# An antibody Fv against NarL

The binder covers a strongly basic surface of the transcriptional regulator NarL from Roseobacteraceae, where lysines and arginines on helices and adjoining loops surround a small hydrophobic patch.

Target: MIFWMRRISSTRRAAELFVLRLAADGLTNKEIARDMNANEVTVKMHMRSICKKLGARNRAHAAMISRERALI

Starting design: VH: EVQLVESGGGLVQPGGSLRLSCAASGFTISSYEMHWVRQAPGKGLEWVASIDPAESYTSYADSVKGRFTISADTSKNTAYLQMNSLRAEDTAVYYCARIGSVTDYGAIFDLYYWGQGTLVTVSS VL: DIQMTQSPSSLSASVGDRVTITCRASQSIDDDLAWYQQKPGKAPKLLIYSATSLASGVPSRFSGSRSGTDFTLTISSLQPEDFATYYCQQDYDMALTFGQGTKVEIK

The predicted pose of the binder on its target:
């Protein structure tokens, strides 16, 4: 777990990390939403927030950056 | 009600500069993603730039990177597009747009609110 | 960048016709696709978001569908107010891209 995630509530940070890990495993937003017992809109909100924080162009780029920085 | 009013368009020579304003009412500009989208005469829509003030995030189309800067002034509830080193191909109507909200039936990632547009003409 | 290719570029149709417009993404974009309607001299108006969801106030004759990277906007029975230009737009990337547009004209 890395400091930028600690600037946000622990619940939101945990959800973002979970979304990021599943995206890096190749799951679609629908599959992630099912695994989180959440809706697709919530997953997409987390994904976009992750991309903005990492400076990633999309979820695939975010996954790559996260592996390089050992966030997942 | 949400309203967006663009201003600052006009005629400018190549290499010149212009600043567009998007005055917002009915919401607080720092709470929403804002975008600039342009349309050259007789042509399609082209995304130009985005800002999310809450995330300190900006992004730009490759065609304008290094020349255009998007910003927001919370005290004036206004977004701006500073356009430098203007070229003939920048000639377009420039729209500002805001994403939807929960009360917009889930269209929270999409350009739901649009201004009327302001015309920028770059010509010798 | 993700390219959005619309087809056709223009079409002529009569009131009451069923109209189908297609948009193809250059890669998988999940359901991150919106459709906009634009009339001359006006700003675009959101019609469909998330590939298939109708925006507020949009008539039910409009529908969206997806098959892989192919997206379709259908107008089941064209009305006089539907003569306009239609654009698809992806938001899978943070850098948004639009299709080139499809002009629907009176036959």
């Amino acid at each position: 777990m890395i400091f930028w995630m600690r600037r946000i509530s622990s619940t939101r940070r945990a959800a973002e990390l979970f979304v990021l890990r599943l995206a890096a495993d190749g799951l679609t937003n629908k599959e992630i939403a099912r695994d989180m017992n959440a809706n697709e809109v919530t997953v997409k909100m987390h994904m976009r927030s992750i991309c903005k924080k990492l400076g990633a162009r999309n979820r695939a780029h975010a996954a790559m950056i996260s592996r390089e920085r050992a966030l997942i | 009600e949400v309203q967006l009013v663009e201003s600052g368009g006009g005629l400018v020579q190549p290499g010149g500069s212009l600043r567009l304003s998007c005055a917002a009412s009915g919401f607080t500009i720092s709470s929403y993603e804002m975008h600039w989208v342009r349309q050259a005469p007789g042509k399609g829509l082209e995304w130009v730039a985005s800002i999310d003030p809450a995330e300190s995030y900006t992004s730009y189309a490759d065609s304008v990177k290094g020349r255009f800067t998007i910003s927001a002034d919370t005290s004036k509830n206004t977004a701006y597009l500073q356009m430098n080193s203007l070229r003939a191909e920048d000639t377009a109507v420039y729209y500002c747009a805001r994403i939807g909200s929960v009360t917009d039936y889930g269209a929270i990632f999409d350009l739901y609110y649009w201004g009327q547009g302001t015309l920028v003409t770059v010509s010798s | 960048d993700i390219q959005m290719t619309q087809s056709p570029s223009s079409l002529s149709a009569s009131v009451g016709d069923r109209v189908t417009i297609t948009c193809r993404a250059s890669q998988s974009i999940d359901d991150d696709l919106a459709w906009y309607q634009q009339k001359p001299g006006k700003a675009p108006k959101l019609l469909i978001y998330s590939a298939t969801s109708l925006a507020s106030g949009v008539p039910s004759r409009f529908s969206g569908s997806r098959s892989g990277t192919d997206f379709t906007l259908t107008i089941s029975s064209l009305q006089p107010e539907d003569f306009a230009t239609y654009y698809c737009q992806q938001d899978y990337d943070m850098a948004l891209t639009f299709g080139q547009g499809t002009k629907v004209e009176i036959k």

All structures and binding effects described here come from computation rather than experiment. Numbering is sequential along each chain. Binder residues are labelled heavy or light, and unlabelled residues belong to the target. Each mutant is built on and compared with the baseline, the best design so far.

## Mutant 1

Heavy D52T and Y57N replace two residues resting against Lys52, the aspartate also forming a salt bridge. Light D32E lengthens an acid paired with Lys44.

Predicted affinity falls sharply, and no reliable pose emerges. Weaker anchoring of both lysines may be responsible, since even a conserved charge can be misplaced by a longer side chain.

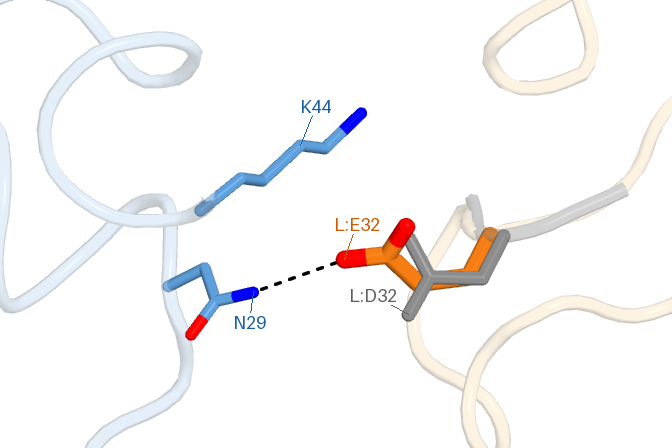
Light D32E with Asn29 and Lys44, showing the old side chain in gray, the new in orange and target residues in blue. Each close-up shows one of several predicted models, with close polar atoms joined by dashes; the discussion ignores those that don't recur across predictions.

## Mutant 2

Heavy E33S removes salt bridges to Arg48 and Lys52. Light D30E alters a residue grazing Thr28 and Arg59, while light D31W replaces an acid paired with Lys30 but close to Glu40.

The mutant ranks far lower and cannot be placed with confidence. Losing two acids that face basic residues is a plausible cause.

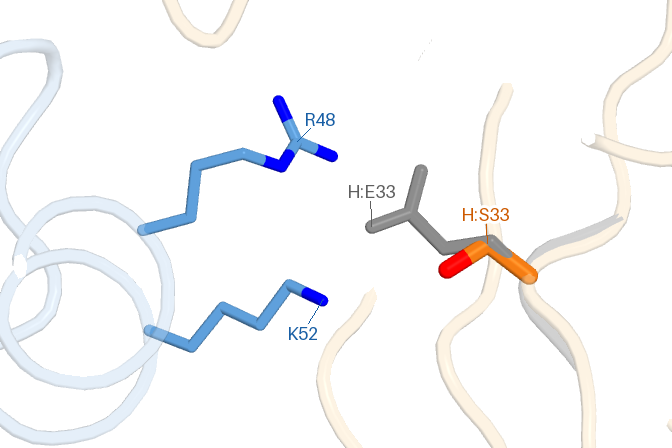
Heavy E33S overlaid on the baseline pose, with Arg48 and Lys52.

## Mutant 3

Light D30P and D32V change neighboring CDR-L1 aspartates, the first brushing Thr28 and Arg59, the second paired with Lys44.

This is a much poorer predicted binder, with an uncertain pose. Neither new side chain can compensate a positive charge, and proline may also distort the loop.

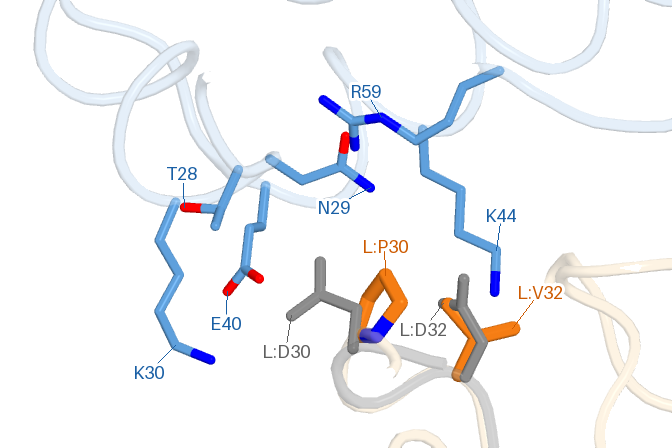
Light D30P and D32V overlaid on the baseline pose, with Thr28, Asn29, Lys44 and Arg59.

## Mutant 4

Light D93W replaces an acid that pairs with Arg57 and hydrogen-bonds to Asn58. Light M94D replaces a methionine lying against Arg48, Cys51, Lys52 and Arg57.

Predicted affinity is far lower, and the binding mode is unresolved. The pair puts bulk at a polar site and charge at a packing site, probably mismatching one or both.

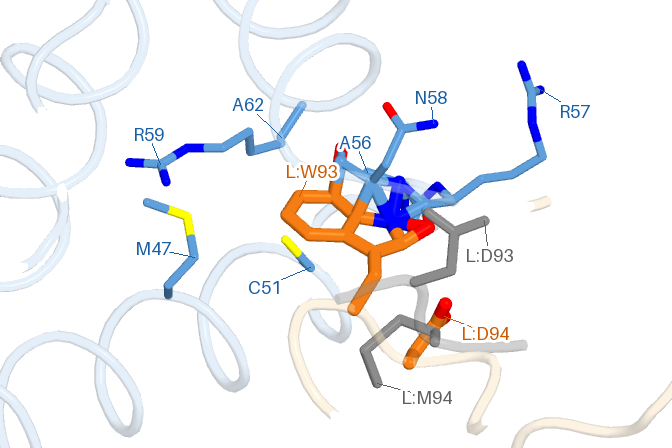
Light D93W and M94D with Cys51, Arg57, Asn58 and Arg59.

## Mutant 5

Heavy F109D replaces a ring packed against Val41, Lys44, Met45 and Arg48. Light D91G removes a salt bridge to Lys44.

Predicted affinity rises, making this the baseline. Heavy Asp109 lies against Lys44 and Arg48 and forms a salt bridge with the lysine, while light Gly91 only skims Arg48. Lys44 effectively changes partners, which may explain why the lost acid is tolerated.

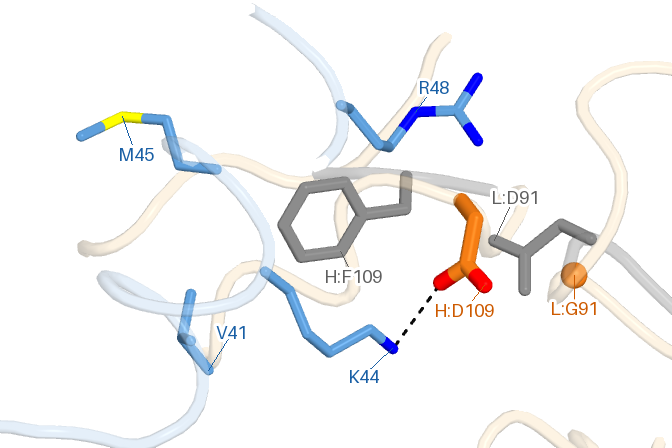
Heavy F109D and light D91G with Val41, Lys44, Met45 and Arg48.

## Mutant 6

Heavy A107G, heavy D110T and light L96W all change CDR3 residues without persistent target contacts.

The mutant is predicted to bind better, and all three substitutions carry forward. Light Trp96 takes over packing against Arg48 from heavy Asp109, and light Ser50 gains a hydrogen bond to Lys44. Heavy Gly107 grazes Val41, and heavy Thr110 makes no lasting contact. An indole suits arginine's flat guanidinium group, although its contribution is not isolated.

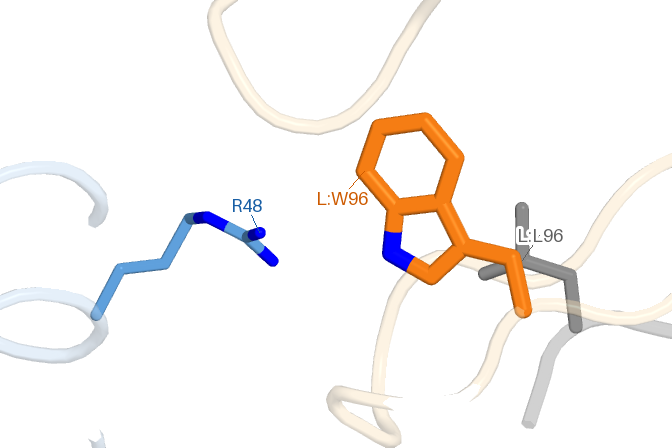
Light L96W with Arg48.

## Mutant 7

Heavy A54S and light T52D alter residues with no stable contact. Light G91D restores the original acid where glycine skims Arg48.

This ranks higher and becomes the baseline. Light Asp91 regains Lys44, and heavy Asp109 switches its salt bridge to Arg48. Light Asp30 and Asp31 engage Asn29, light Asp52 just reaches Lys30, and heavy Ser54 stays clear. Broader charge pairing may outweigh the loss of heavy Ile108 packing against Arg48.

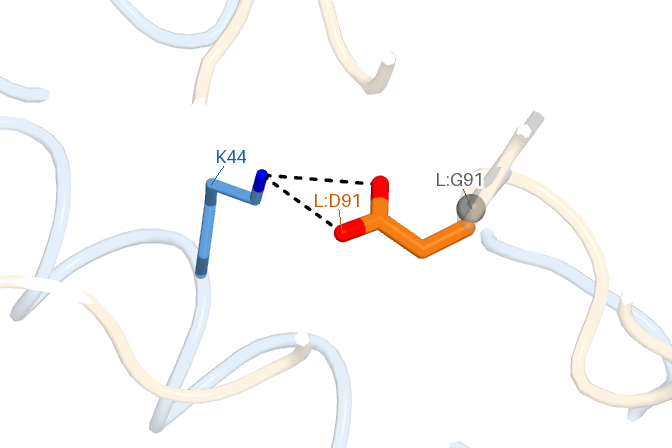
Light G91D with Lys44.

## Mutant 8

Heavy P53T and T103S change two residues that make no sustained contact.

Predicted affinity is essentially unchanged, so the baseline stands. Neither replacement engages the target, consistent with the neutral result.

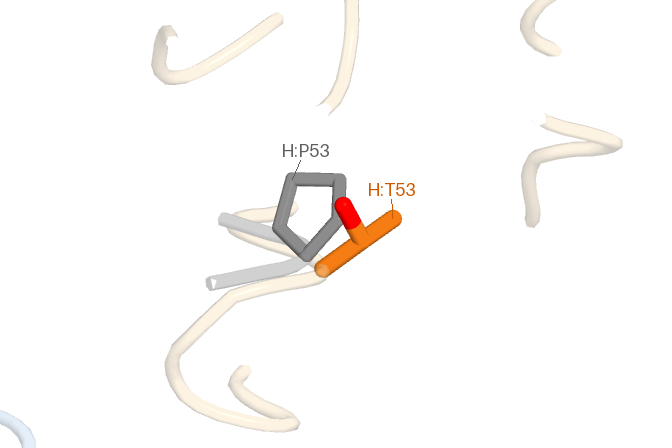
Heavy P53T, with no target residue near enough to draw.

## Mutant 9

Heavy E33W replaces the acid bridging Arg48 and Lys52, and heavy G106Y enlarges a noncontacting residue. Light D32N neutralizes a partner of Asn29, Lys44 and Arg59.

Predicted affinity drops steeply, leaving no trustworthy pose. Heavy position 33 has now fared badly with both small and large replacements, suggesting that its charge matters, though other substitutions accompany each.

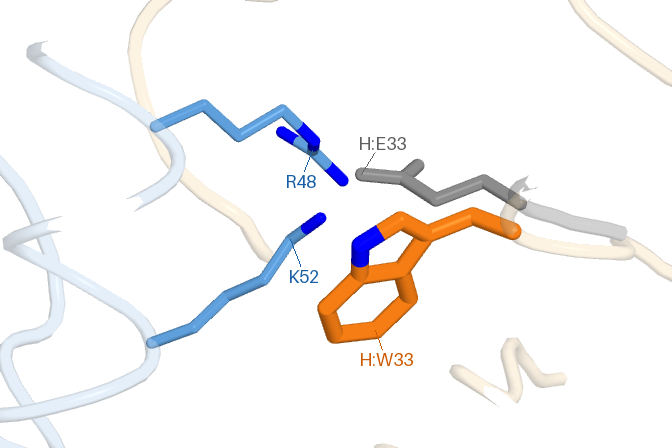
Heavy E33W overlaid on the baseline pose, with Arg48 and Lys52.

## Mutant 10

Heavy G107L adds bulk where glycine grazes Val41. Light D30G removes a side chain now engaging Thr28, Asn29 and Arg59, and light D93T replaces a hydrogen-bond partner of Asn58.

The mutant is predicted to bind much worse. Heavy Leu107 packs against Val41, but light Gly30 disengages and light Thr93 only brushes Arg57 and Asn58. Light Asp31 also loses Asn29, and light Asp32 loses Arg59. The added packing apparently cannot repay the damaged polar network.

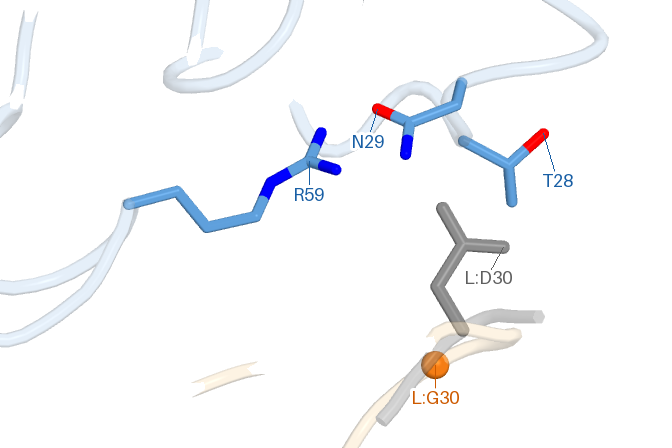
Light D30G with Thr28, Asn29 and Arg59.

## Mutant 11

Light D31N neutralizes an acid that binds Asn29 and Lys30 but sits near Glu40. Light Y92F removes the hydroxyl from a ring resting on Asn58 and Arg59.

Predicted affinity is lower. Light Phe92 keeps the ring's contacts, while light Asn31 hydrogen-bonds to Glu40 and gives up Asn29 and Lys30. Light Asp32 loses Arg59 too. Relieving the repulsion seems worth less than the bonds sacrificed.

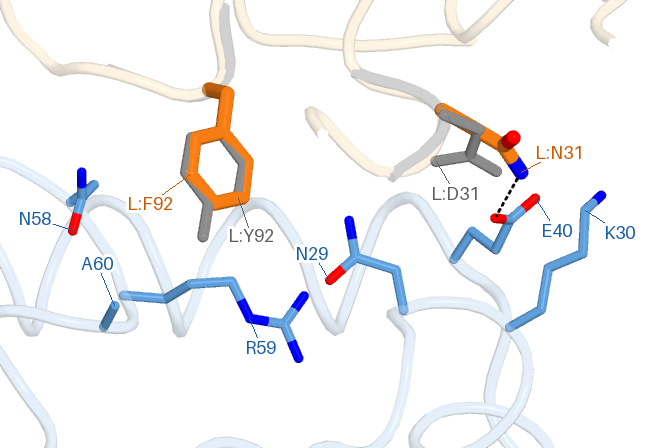
Light Y92F and D31N with Asn29, Lys30, Glu40, Asn58 and Arg59.

## Mutant 12

Heavy S54N changes a noncontacting residue, heavy Y57R replaces the ring against Lys52, and light D93W removes a hydrogen bond to Asn58.

It ranks far lower, without a dependable pose. Arginine beside Lys52 could be repulsive, and tryptophan may again fit poorly at light position 93.

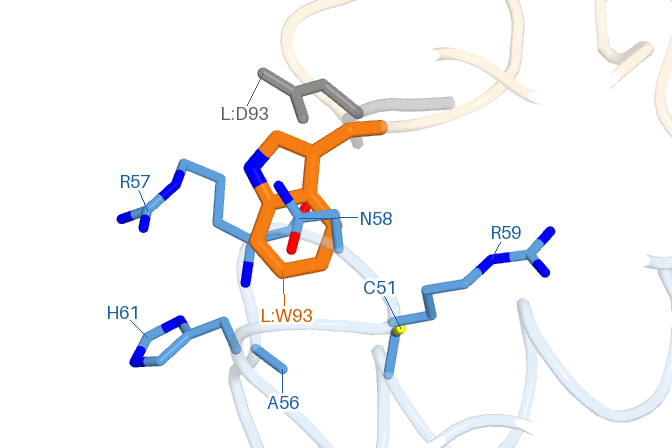
Light D93W overlaid on the baseline pose, with Arg57, Asn58 and Arg59.

## Mutant 13

Heavy I99G and T103S shrink CDR-H3 residues lacking steady contacts. Light Y92F again changes the ring on Asn58 and Arg59.

This is a better predicted binder and the new baseline. Heavy Val102 and Ser103 form backbone hydrogen bonds to Arg12, heavy Tyr105 packs against Arg12 and Thr42, and light Phe92 retains its contacts. Heavy Ile108 leaves Met45, and heavy Asp109 loses its Arg48 salt bridge.

Heavy Gly99 makes no stable contact but may let the loop rearrange. The other two substitutions appeared earlier without a gain, which points toward the glycine without proving its role.

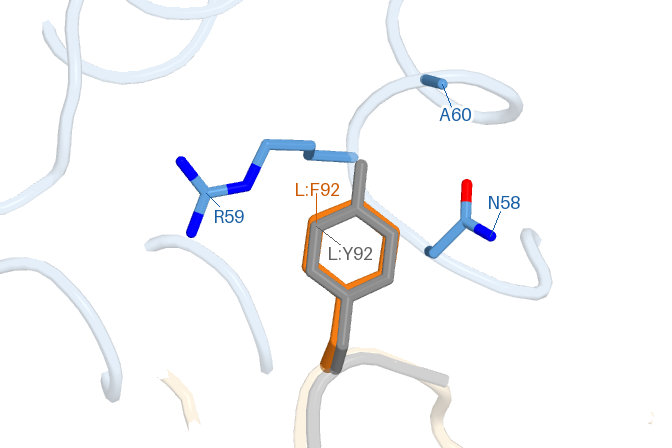
Light Y92F with Asn58, Arg59 and Ala60.

## Mutant 14

Heavy Y57L and light Y49L replace rings against Lys52 and Val41, respectively. Light D91N neutralizes a partner of Lys44.

Predicted affinity falls a long way. Heavy Leu57 packs against Lys52 and Lys53, but both new light residues disengage. Heavy Glu55 gains a salt bridge to Lys53 while heavy Asp52 loses its bridge to Lys52. Light Asp30 sheds contacts, and light Asp32 approaches Glu40. These scattered changes suggest a less favorable seating of the Fv.

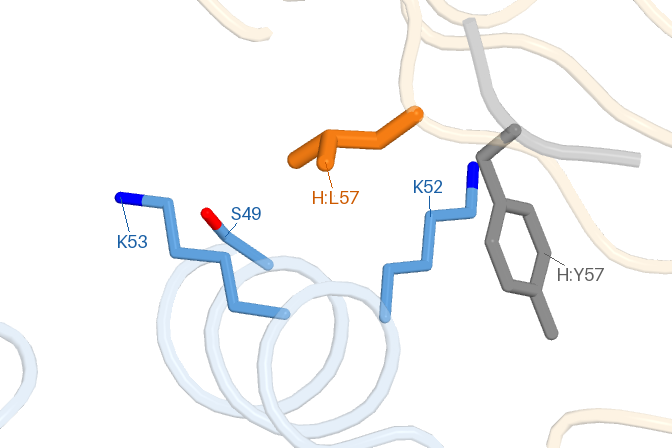
Heavy Y57L with Ser49, Lys52 and Lys53.

## Mutant 15

Heavy D52G removes a salt bridge to Lys52. Light D30N and D32G change acids that both bind Asn29 and Arg59, the latter also reaching Lys44.

The design is predicted to bind far worse, and its placement is uncertain. Removing three negative charges probably leaves too little complementarity to this basic surface.

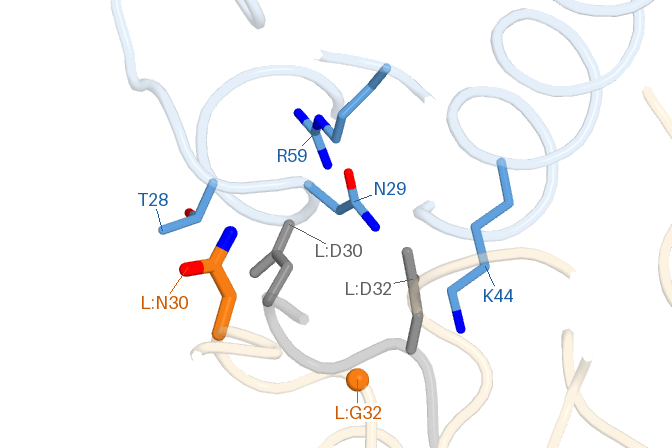
Light D30N and D32G with Thr28, Asn29, Lys44 and Arg59.

## Mutant 16

Heavy D109E lengthens an acid now touching Val41, Lys44 and Met45. Light Y49D replaces the ring on Val41, and light M94N replaces the methionine against Arg48, Cys51 and Lys52.

Predicted affinity is much lower. Light Asp49 pairs with Lys44, but heavy Glu109 disengages. Light Asn94 keeps the backbone hydrogen bond to Arg57 and packs there, losing the methionine's other contacts. Light Trp96 leaves Arg48, and light Asp52 nears Glu40. Extra charge seems unable to replace a close fit.

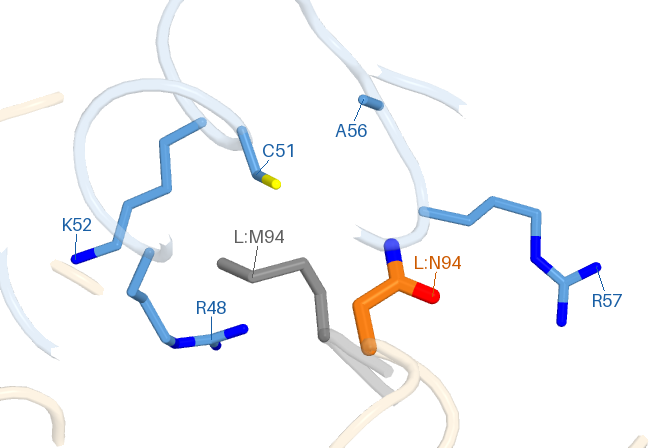
Light M94N with Arg48, Cys51, Lys52 and Arg57.

## The resulting design

Mutant 13 is the best overall, ranking far above the start with a confidently predicted interface. It carries heavy A54S, I99G, T103S, A107G, F109D and D110T, plus light T52D, Y92F and L96W.

Final design: VH: EVQLVESGGGLVQPGGSLRLSCAASGFTISSYEMHWVRQAPGKGLEWVASIDPSESYTSYADSVKGRFTISADTSKNTAYLQMNSLRAEDTAVYYCARGGSVSDYGGIDTLYYWGQGTLVTVSS VL: DIQMTQSPSSLSASVGDRVTITCRASQSIDDDLAWYQQKPGKAPKLLIYSADSLASGVPSRFSGSRSGTDFTLTISSLQPEDFATYYCQQDFDMAWTFGQGTKVEIK

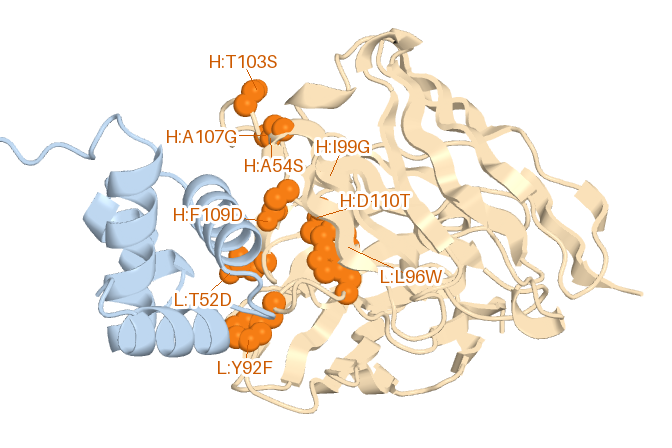
The final complex, with the target pale blue, the binder pale orange and side chains differing from the start as orange spheres.

## What this target wants

The predictions favor well-placed acids: heavy Glu33 for Arg48 and Lys52, heavy Asp52 for Lys52, and heavy Asp109 and light Asp91 for Lys44. Light Asp30, Asp31 and Asp32 share Asn29 and pair with Lys30, Lys44 and Arg59, while light Asp93 serves Arg57 and Asn58.

Between these charges, the models favor methionine at light 94 against Cys51, and aromatic rings at heavy 57 against Lys52 and at light 49, 92 and 96 against Val41, Arg59 and Arg48, respectively. A CDR-H3 with glycine at heavy 99 reaches Arg12 and lays heavy Tyr105 across Thr42, Met45 and His46.

The predictions argue against neutralizing the CDR-L1 acids, lengthening fitted aspartates, adding bulk at light 93, making light 94 polar or crowding more negative charge near Glu40. Because every mutant combines substitutions, these preferences are better supported as a pattern than at any single position.